# Substitutions in a minibinder against an EVE domain

The target was an EVE domain from Pseudomonadota.

Target sequence: MTRYWIAVACYEHVRIGREGGFMQVCHGKATPLKRLREGDIVAYYSPTERLGEKSPCQSFTSIGRVAGGEPYQVHMFDEFYPYRRDVVWFDAQVARLDHCWPD

Starting binder sequence: DDDDDVRVIEVNVNVVRNDGGGTTTTTIIVTMFYPPDDEEDEEELIERIIRALRRFLKILEEPDEPDEELVQIFKALIEALQ

The two are predicted to dock like this:
């Protein structure tokens, strides 16, 4: 049984995850990622282009399938140590998702 | 504070497909989570998500050979969130 998830993240963070083959949610929390299972589908909704800025995006910006493994913690910068989960992002359809479509 | 920042909406969707040689039933469970926002109403967020899904569905249907699996998934997501 395949489960489908909608995750919310700014577009900038979605692009970082697409480049690295992973996802982060909820300011780097581990608990939401532990609910995911290998094979689940995640679609990203991006309300804004960048975190903390009033740059509307209001679009779906990526879709992928959760890969095997468990959430893992990394150091991104300064005191930010988010948890990540690996994802195989769908390339063929994502080319139509990979930009913001404000109203 | 593991669960306080997460809103999870679980939606169960049954998709029935008839292939001409038999009936195929696919069950889709939709669970949505998002970070909290300072003043955003959950209903308004869901409405914006539904609008974005509808716009994306039109994009998915534009090609001569659309990906039928993705089209059906997004139709099911829209129905489930309404």
């Amino acid at each position: 049984m395949t489960r489908y998830w909608i995750a919310v993240a700014c577009y900038e963070h979605v692009r970082i995850g697409r480049e690295g083959g992973f996802m982060q949610v909820c300011h780097g929390k581990a608990t939401p990622l532990k609910r995911l299972r290998e094979g689940d589908i995640v679609a990203y909704y991006s309300p804004t282009e960048r975190l903390g800025e009033k740059s509307p995006c209001q679009s779906f910006t990526s879709i992928g399938r959760v890969a095997g493994g468990e959430p893992y913690q990394v150091h991104m910068f300064d005191e930010f140590y988010p948890y990540r989960r690996d994802v195989v992002w769908f390339d063929a359809q994502v080319a139509r998702l990979d930009h913001c479509w404000p109203d | 504070d593991d669960d306080d920042d997460v809103r999870v909406i679980e939606v169960n969707v049954n998709v029935v497909r008839n292939d001409g040689g038999g009936t195929t039933t696919t069950t889709i469970i939709v669970t949505m989570f998002y970070p909290p926002d300072d003043e955003e109403d959950e209903e308004e967020l869901i409405e914006r998500i539904i609008r974005a899904l509808r716009r994306f569905l039109k994009i998915l249907e534009e090609p001569d050979e659309p990906d039928e699996e993705l089209v059906q998934i997004f139709k099911a997501l829209i129905e489930a969130l309404q």

All structures were predicted, and each effect on binding was computed from those models rather than measured.

## The paired strand and the first helix

Trial 1 made the substitutions F33Y and L60V in the binder, and the modelled interface deteriorated. F33, on the binder's second strand, had formed a backbone hydrogen bond with target I6 and laid its ring against target W5, A7, V25 and P32. L60, on the first helix, had only grazed target Q93. The variant could not be placed on the target with confidence, so there were no new contacts to compare. A tyrosine hydroxyl may have been hard to accommodate among those nonpolar side chains, although L60V could also have contributed. The starting design remained the running best.

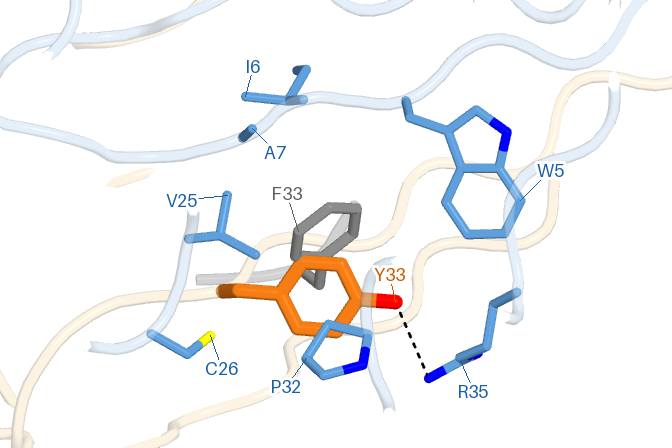
F33Y near target W5, A7, V25 and P32, with the old side chain in gray, the new one in orange and target residues in blue. The close-ups each come from a single predicted structure, whose polar contacts are dashed; the text counts only contacts that most of the models share.

Trial 2 combined T27P with F33I and improved the modelled interface greatly. I33 still touched target W5 and P32, and its backbone now bonded to target V8 as well as I6. Isoleucine branches at its beta carbon and favors an extended backbone, so it may have suited the strand pairing better than either aromatic residue. Earlier on the same strand, T27 had brushed target M1 and T2, and P27 merely brushed M1. Elsewhere, binder P35 met target C26, and binder R51 gained a salt bridge with target D103. The substitutions could not be credited separately, and both entered the running best.

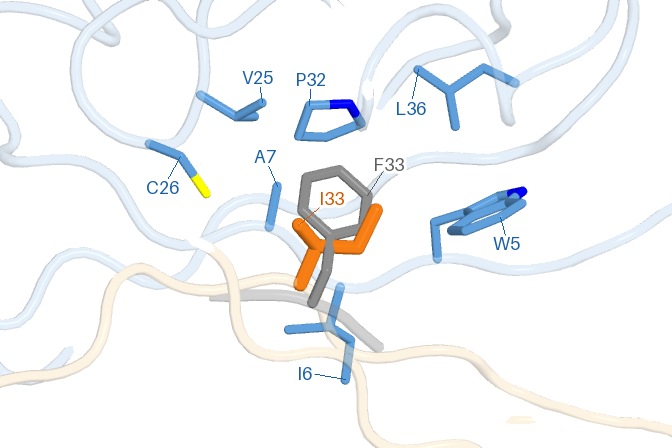
F33I beside target W5, I6, V25 and P32.

With I28A and M32V in trial 3, the modelled interface improved again. Both shortened side chains on the second strand without giving up their partners: A28 kept target Y4 and added T2, while V32 rested on target I6 as methionine had. Binder P27 now lay against target M1 and made a backbone hydrogen bond to T2, and binder D2 formed a salt bridge with target K29. Less bulk may have let the strands settle together, outweighing the contacts lost from binder V30, F56 and E69 to target I6, F60 and Y4, respectively. Both substitutions were carried forward.

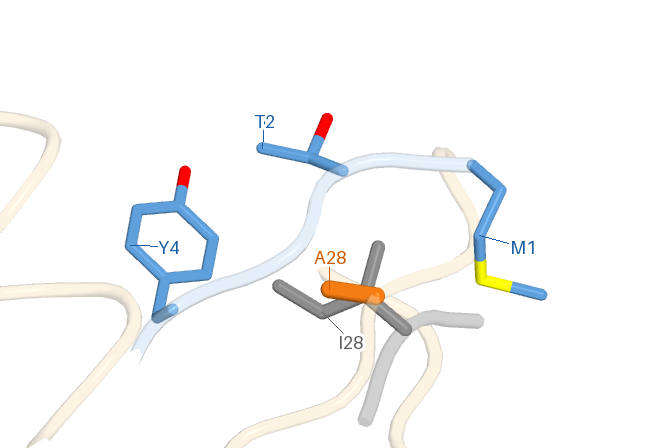
I28A with target M1, T2 and Y4.

Trial 4 introduced P27L and L60F, and the modelled interface deteriorated sharply. L27 still touched target M1 but lacked proline's backbone bond to T2. Neither residue at binder position 60 had a stable partner. The salt bridges from binder D2 and E69 to target K29 and R65 also disappeared, as did the contact between binder L70 and target F90, though F56 and E69 recovered the contacts lost in trial 3. Proline's ring may have held its carbonyl in position for pairing, but a bulkier residue 60 could also have disturbed the helices. Neither substitution was kept.

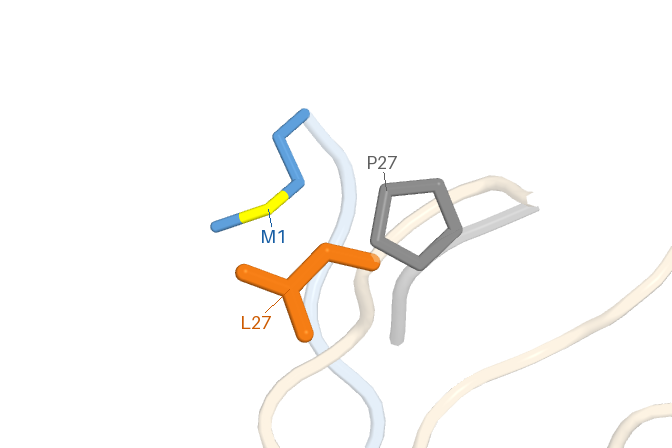
P27L next to target M1.

P35S and F56S, in trial 5, improved the modelled interface. In the loop after the second strand, S35 kept proline's contact with target C26, and nearby binder D38 gained packing and a hydrogen bond with target H27. On the first helix, F56 had leaned on target L97, whereas S56 only skimmed L97 and F60; binder A52 meanwhile reached target S59. A freer loop or a less crowded helix might explain why giving up a hydrophobic contact came with a net gain. This design became the running best.

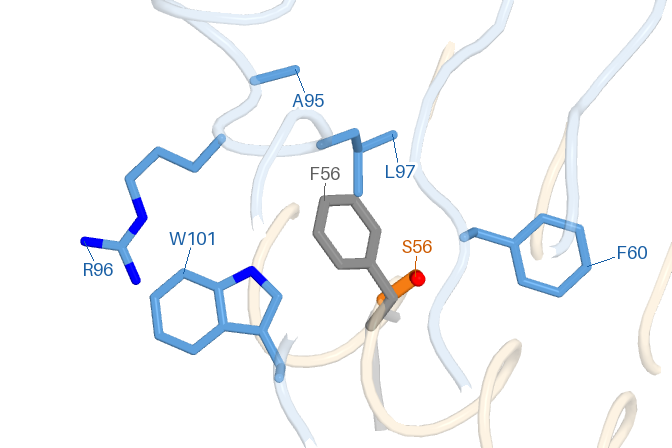
F56S among target F60, R96, L97 and W101.

Trial 6, with I29K and D38E, left the modelled interface essentially unchanged. K29 preserved isoleucine's contact with target M1 and its backbone bonds to T2 and Y4, but brought a positive charge close to target R3. E38 held target H27 as aspartate had and also reached L51, while binder S35 gained a hydrogen bond to H27. Gains in the loop may have offset repulsion on the strand. The running best stayed as it was.

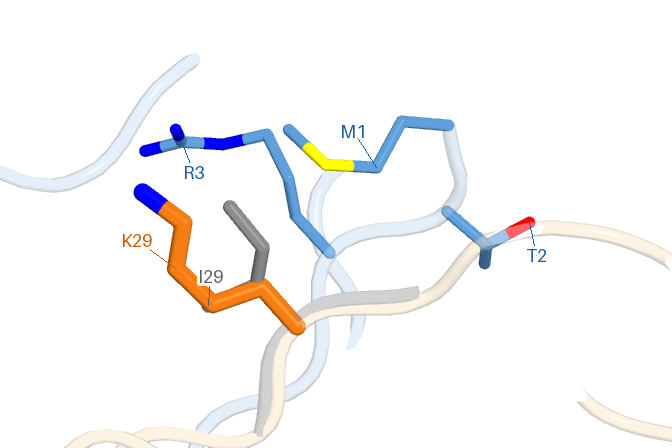
I29K alongside target M1, T2 and R3.

## The helices and the target's hydrophobic face

In trial 7, E69W and L81I changed the second helix, and the modelled interface deteriorated. E69 had formed a salt bridge with target R65, which tryptophan exchanged for packing against target I41 and F90. I81 made firmer contact with target I6 than leucine had, but binder F74 lost target I63. The added nonpolar contacts apparently did not repay the lost charge pair and the disturbed packing. Both substitutions were dropped.

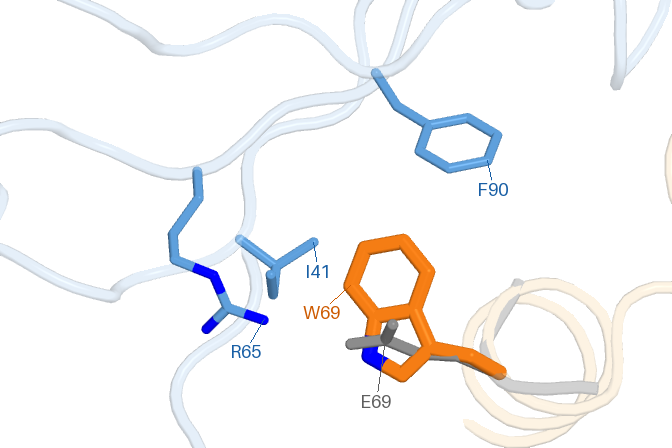
E69W with target I41, R65 and F90.

Trial 8 brought L45D and L70N, under which the modelled interface also deteriorated. L45, on the first helix, had rested against target Y45, while D45 found no lasting partner. L70, on the second, had covered target I63 and F90, which asparagine scarcely reached. Binder I33 also lost its backbone bond to target V8 and its contact with V25, and binder D5 left target K29. Both substitutions put polar groups against largely nonpolar surface, so either could have been responsible, and neither was retained.

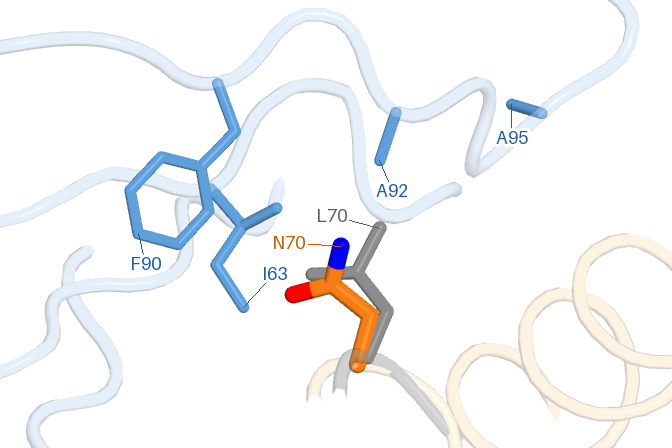
L70N near target I63, F90 and A92.

R48V and A52L followed in trial 9, and the modelled interface deteriorated. Locally, the first helix looked well packed: V48 met target Y45, which arginine had only grazed, and L52 kept alanine's contacts with target Y45 and F60 while trading S59 for Q58. However, binder I49 lost target F60, binder R55 lost its hydrogen bond to the backbone of target Q58, and binder F74 lost target I63. One reading is that leucine wedged the helix away from a surface that alanine had fitted closely. The running best was unaltered.

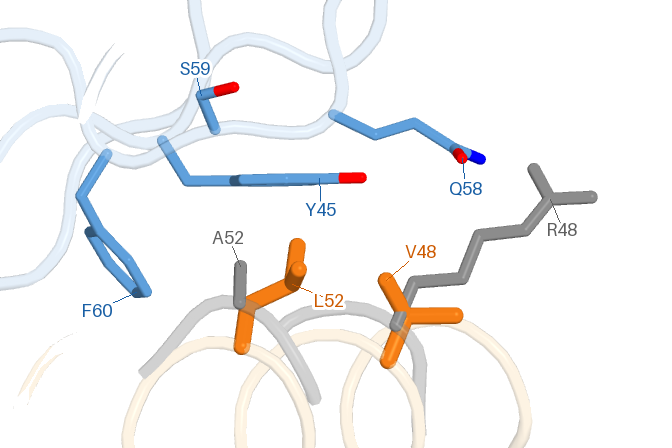
A52L and R48V facing target Y45, Q58, S59 and F60.

After I49L and L81F in trial 10, the modelled interface held steady. L49 touched the same target residues as isoleucine, namely I6, Y45 and F60, suggesting that either branching pattern fitted there. F81 turned a marginal contact with target I6 into a fuller one, while binder A52 lost target S59. As in trial 7, extra packing at binder position 81 came without an overall gain, and the pair was not adopted.

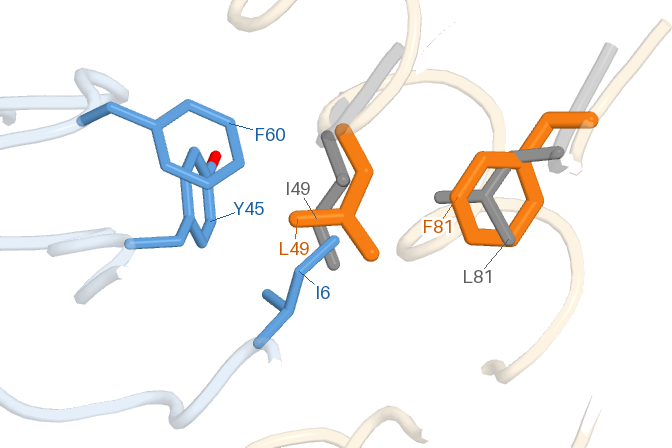
I49L and L81F with target I6, Y45 and F60.

## Side chains along the strands

Trial 11 made P27R and R48D, with little effect on the modelled interface. R27 gave up proline's packing against target M1 but preserved the backbone bond to T2. Leucine had done the reverse in trial 4, which suggested that the bond mattered more than the packing. D48, like arginine, hardly reached target Y45 and Q58, perhaps explaining why a charge reversal was tolerated. Binder E39 and S56 gained contacts with target P47 and V94, respectively, and binder F74 lost target L97. The running best was retained.

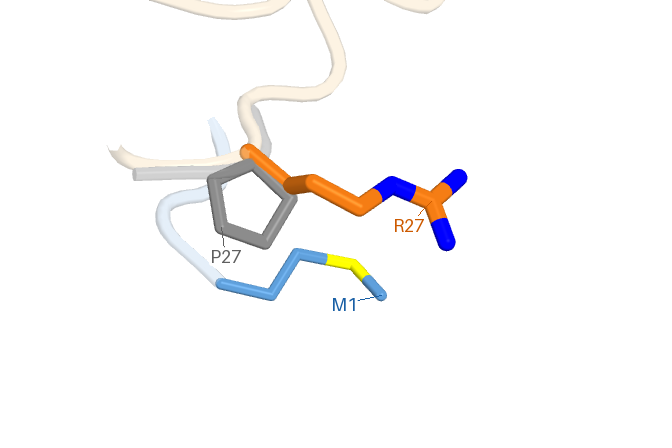
P27R beside target M1.

The binder substitutions V8T and Y34F in trial 12 left the modelled interface about where it was. On the first strand, threonine replaced valine's packing against target R35 with a hydrogen bond to the same residue, apparently an even exchange. F34 lay against the target's own V8 just as tyrosine had, so the hydroxyl seemed dispensable. Neither substitution was carried forward.

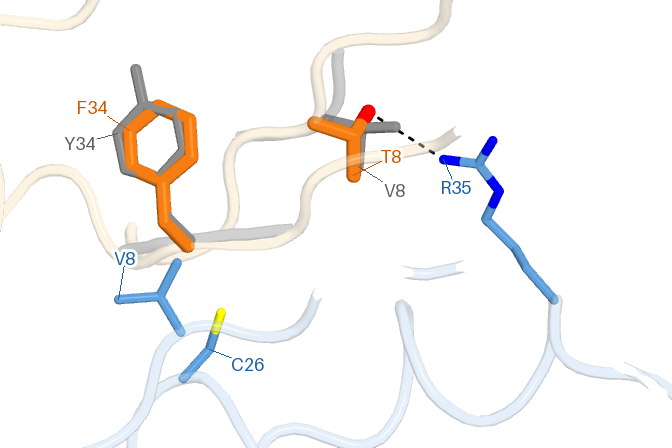
Binder Y34F and V8T with target V8, C26 and R35.

Trial 13 paired I29Q with R48F, and the modelled interface neither improved nor deteriorated appreciably. Q29 lost isoleucine's contact with target M1, and binder A28 lost target T2, but the backbone bonds from position 29 to target T2 and Y4 survived. As with lysine, the main chain seemed to do the important work. F48 stayed at the fringe of target Y45 and Q58, as arginine had. The running best did not change.

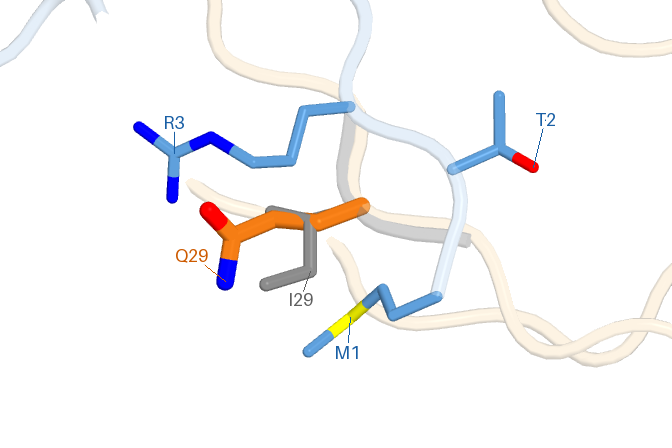
I29Q near target M1, T2 and R3.

## Contacts across the helices, loop and strand

In trial 14, L70I and F74L produced a comparable modelled interface. I70 kept target F90 but exchanged I63 for Q93 and V94. L74 kept target I63 while losing phenylalanine's contacts with F60 and L97. Binder I73 also left I63, and the backbone of binder I59 gained a hydrogen bond to target R96. The second helix seemed able to rearrange its packing when these side chains stayed hydrophobic, but the substitutions were not taken up.

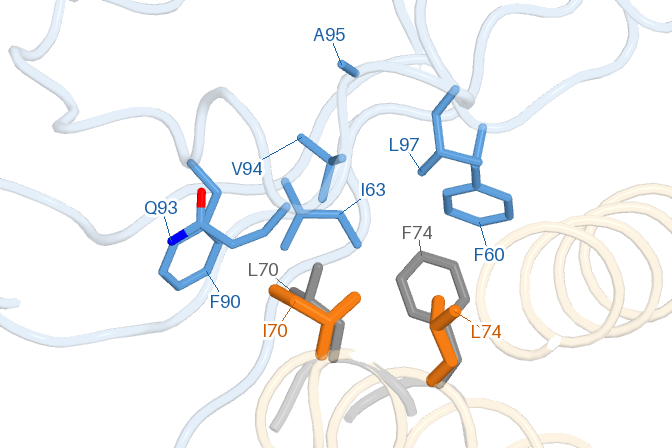
L70I and F74L among target F60, I63, F90 and L97.

D38Q and R55N, in trial 15, made no clear difference to the modelled interface. Q38 let go of target H27 and only brushed target V8, A9 and L51, but neighboring binder D37 formed a hydrogen bond to H27, possibly compensating. N55 lost arginine's hydrogen bonds to the backbone of target Q58 and W101 and its salt bridge with D103. The contacts did not explain why that loss cost so little. The running best stood.

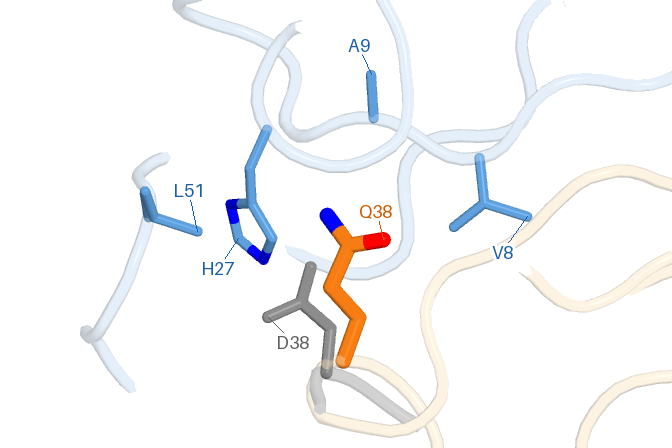
D38Q with target V8, A9, H27 and L51.

Trial 16 placed P27M and T31I in the binder, and the modelled interface deteriorated. I31 reproduced threonine's backbone bonds to target Y4 and I6 and its contact with W5. M27, however, only grazed target M1 and T2, losing proline's packing and backbone bond, and binder F74 lost target I63. The missing bond to T2 echoed trial 4, making position 27 the likelier cause, although T31I was never tested alone. Both were discarded.

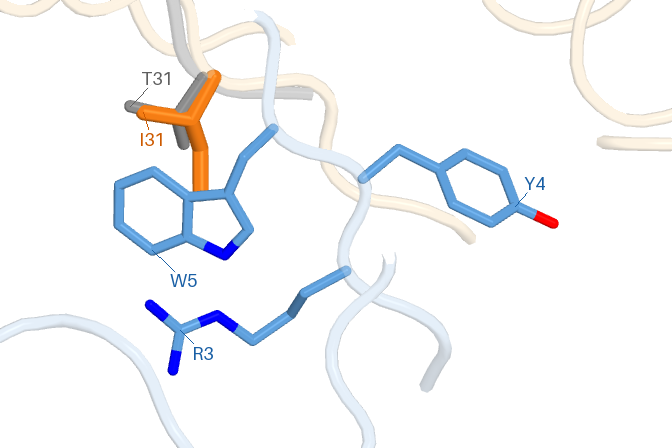
Binder T31I against target R3, Y4 and W5.

## The whole interface

The best design overall came from trial 5 and carried T27P, I28A, M32V, F33I, P35S and F56S. Its modelled interface was greatly improved over the start and was predicted with confidence.

Final binder sequence: DDDDDVRVIEVNVNVVRNDGGGTTTTPAIVTVIYSPDDEEDEEELIERIIRALRRSLKILEEPDEPDEELVQIFKALIEALQ

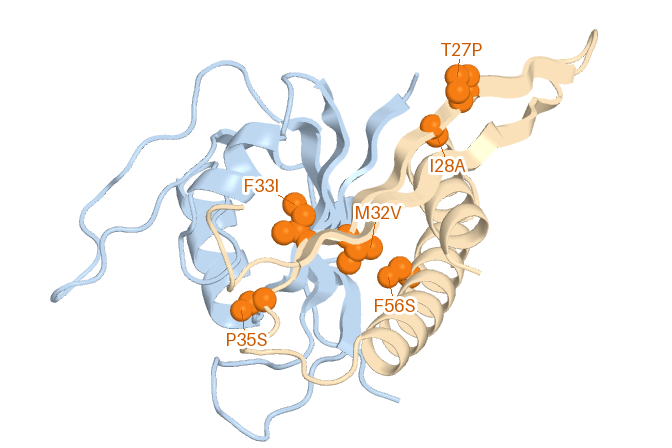
The final complex, with the target in pale blue, the binder in pale orange and side chains that differ from the start as orange spheres.

The predictions favored a binder whose strand paired with target T2, Y4, I6 and V8 through the backbone of binder positions 27, 29, 31 and 33. The best combination had isoleucine at 33, compact residues at 28 and 32, and proline at 27, where arginine also preserved the pairing. Serines at 35 and 56 were favored as a pair.

On the helices, the models favored hydrophobic residues at binder 45 and 49 and a small one at 52, facing the patch around target Y45 and F60. They also favored hydrophobic residues at binder 70 and 74, near target I63 and F90, and glutamate at 69 opposite target R65. Binder positions 29, 38 and 48 tolerated varied side chains.

Because substitutions came in pairs, the warnings remain inferences. The predictions argued against tyrosine at binder 33, leucine or methionine at 27, polar residues at 45 and 70, and added bulk at 52 or 69 that gained local packing at the expense of established contacts.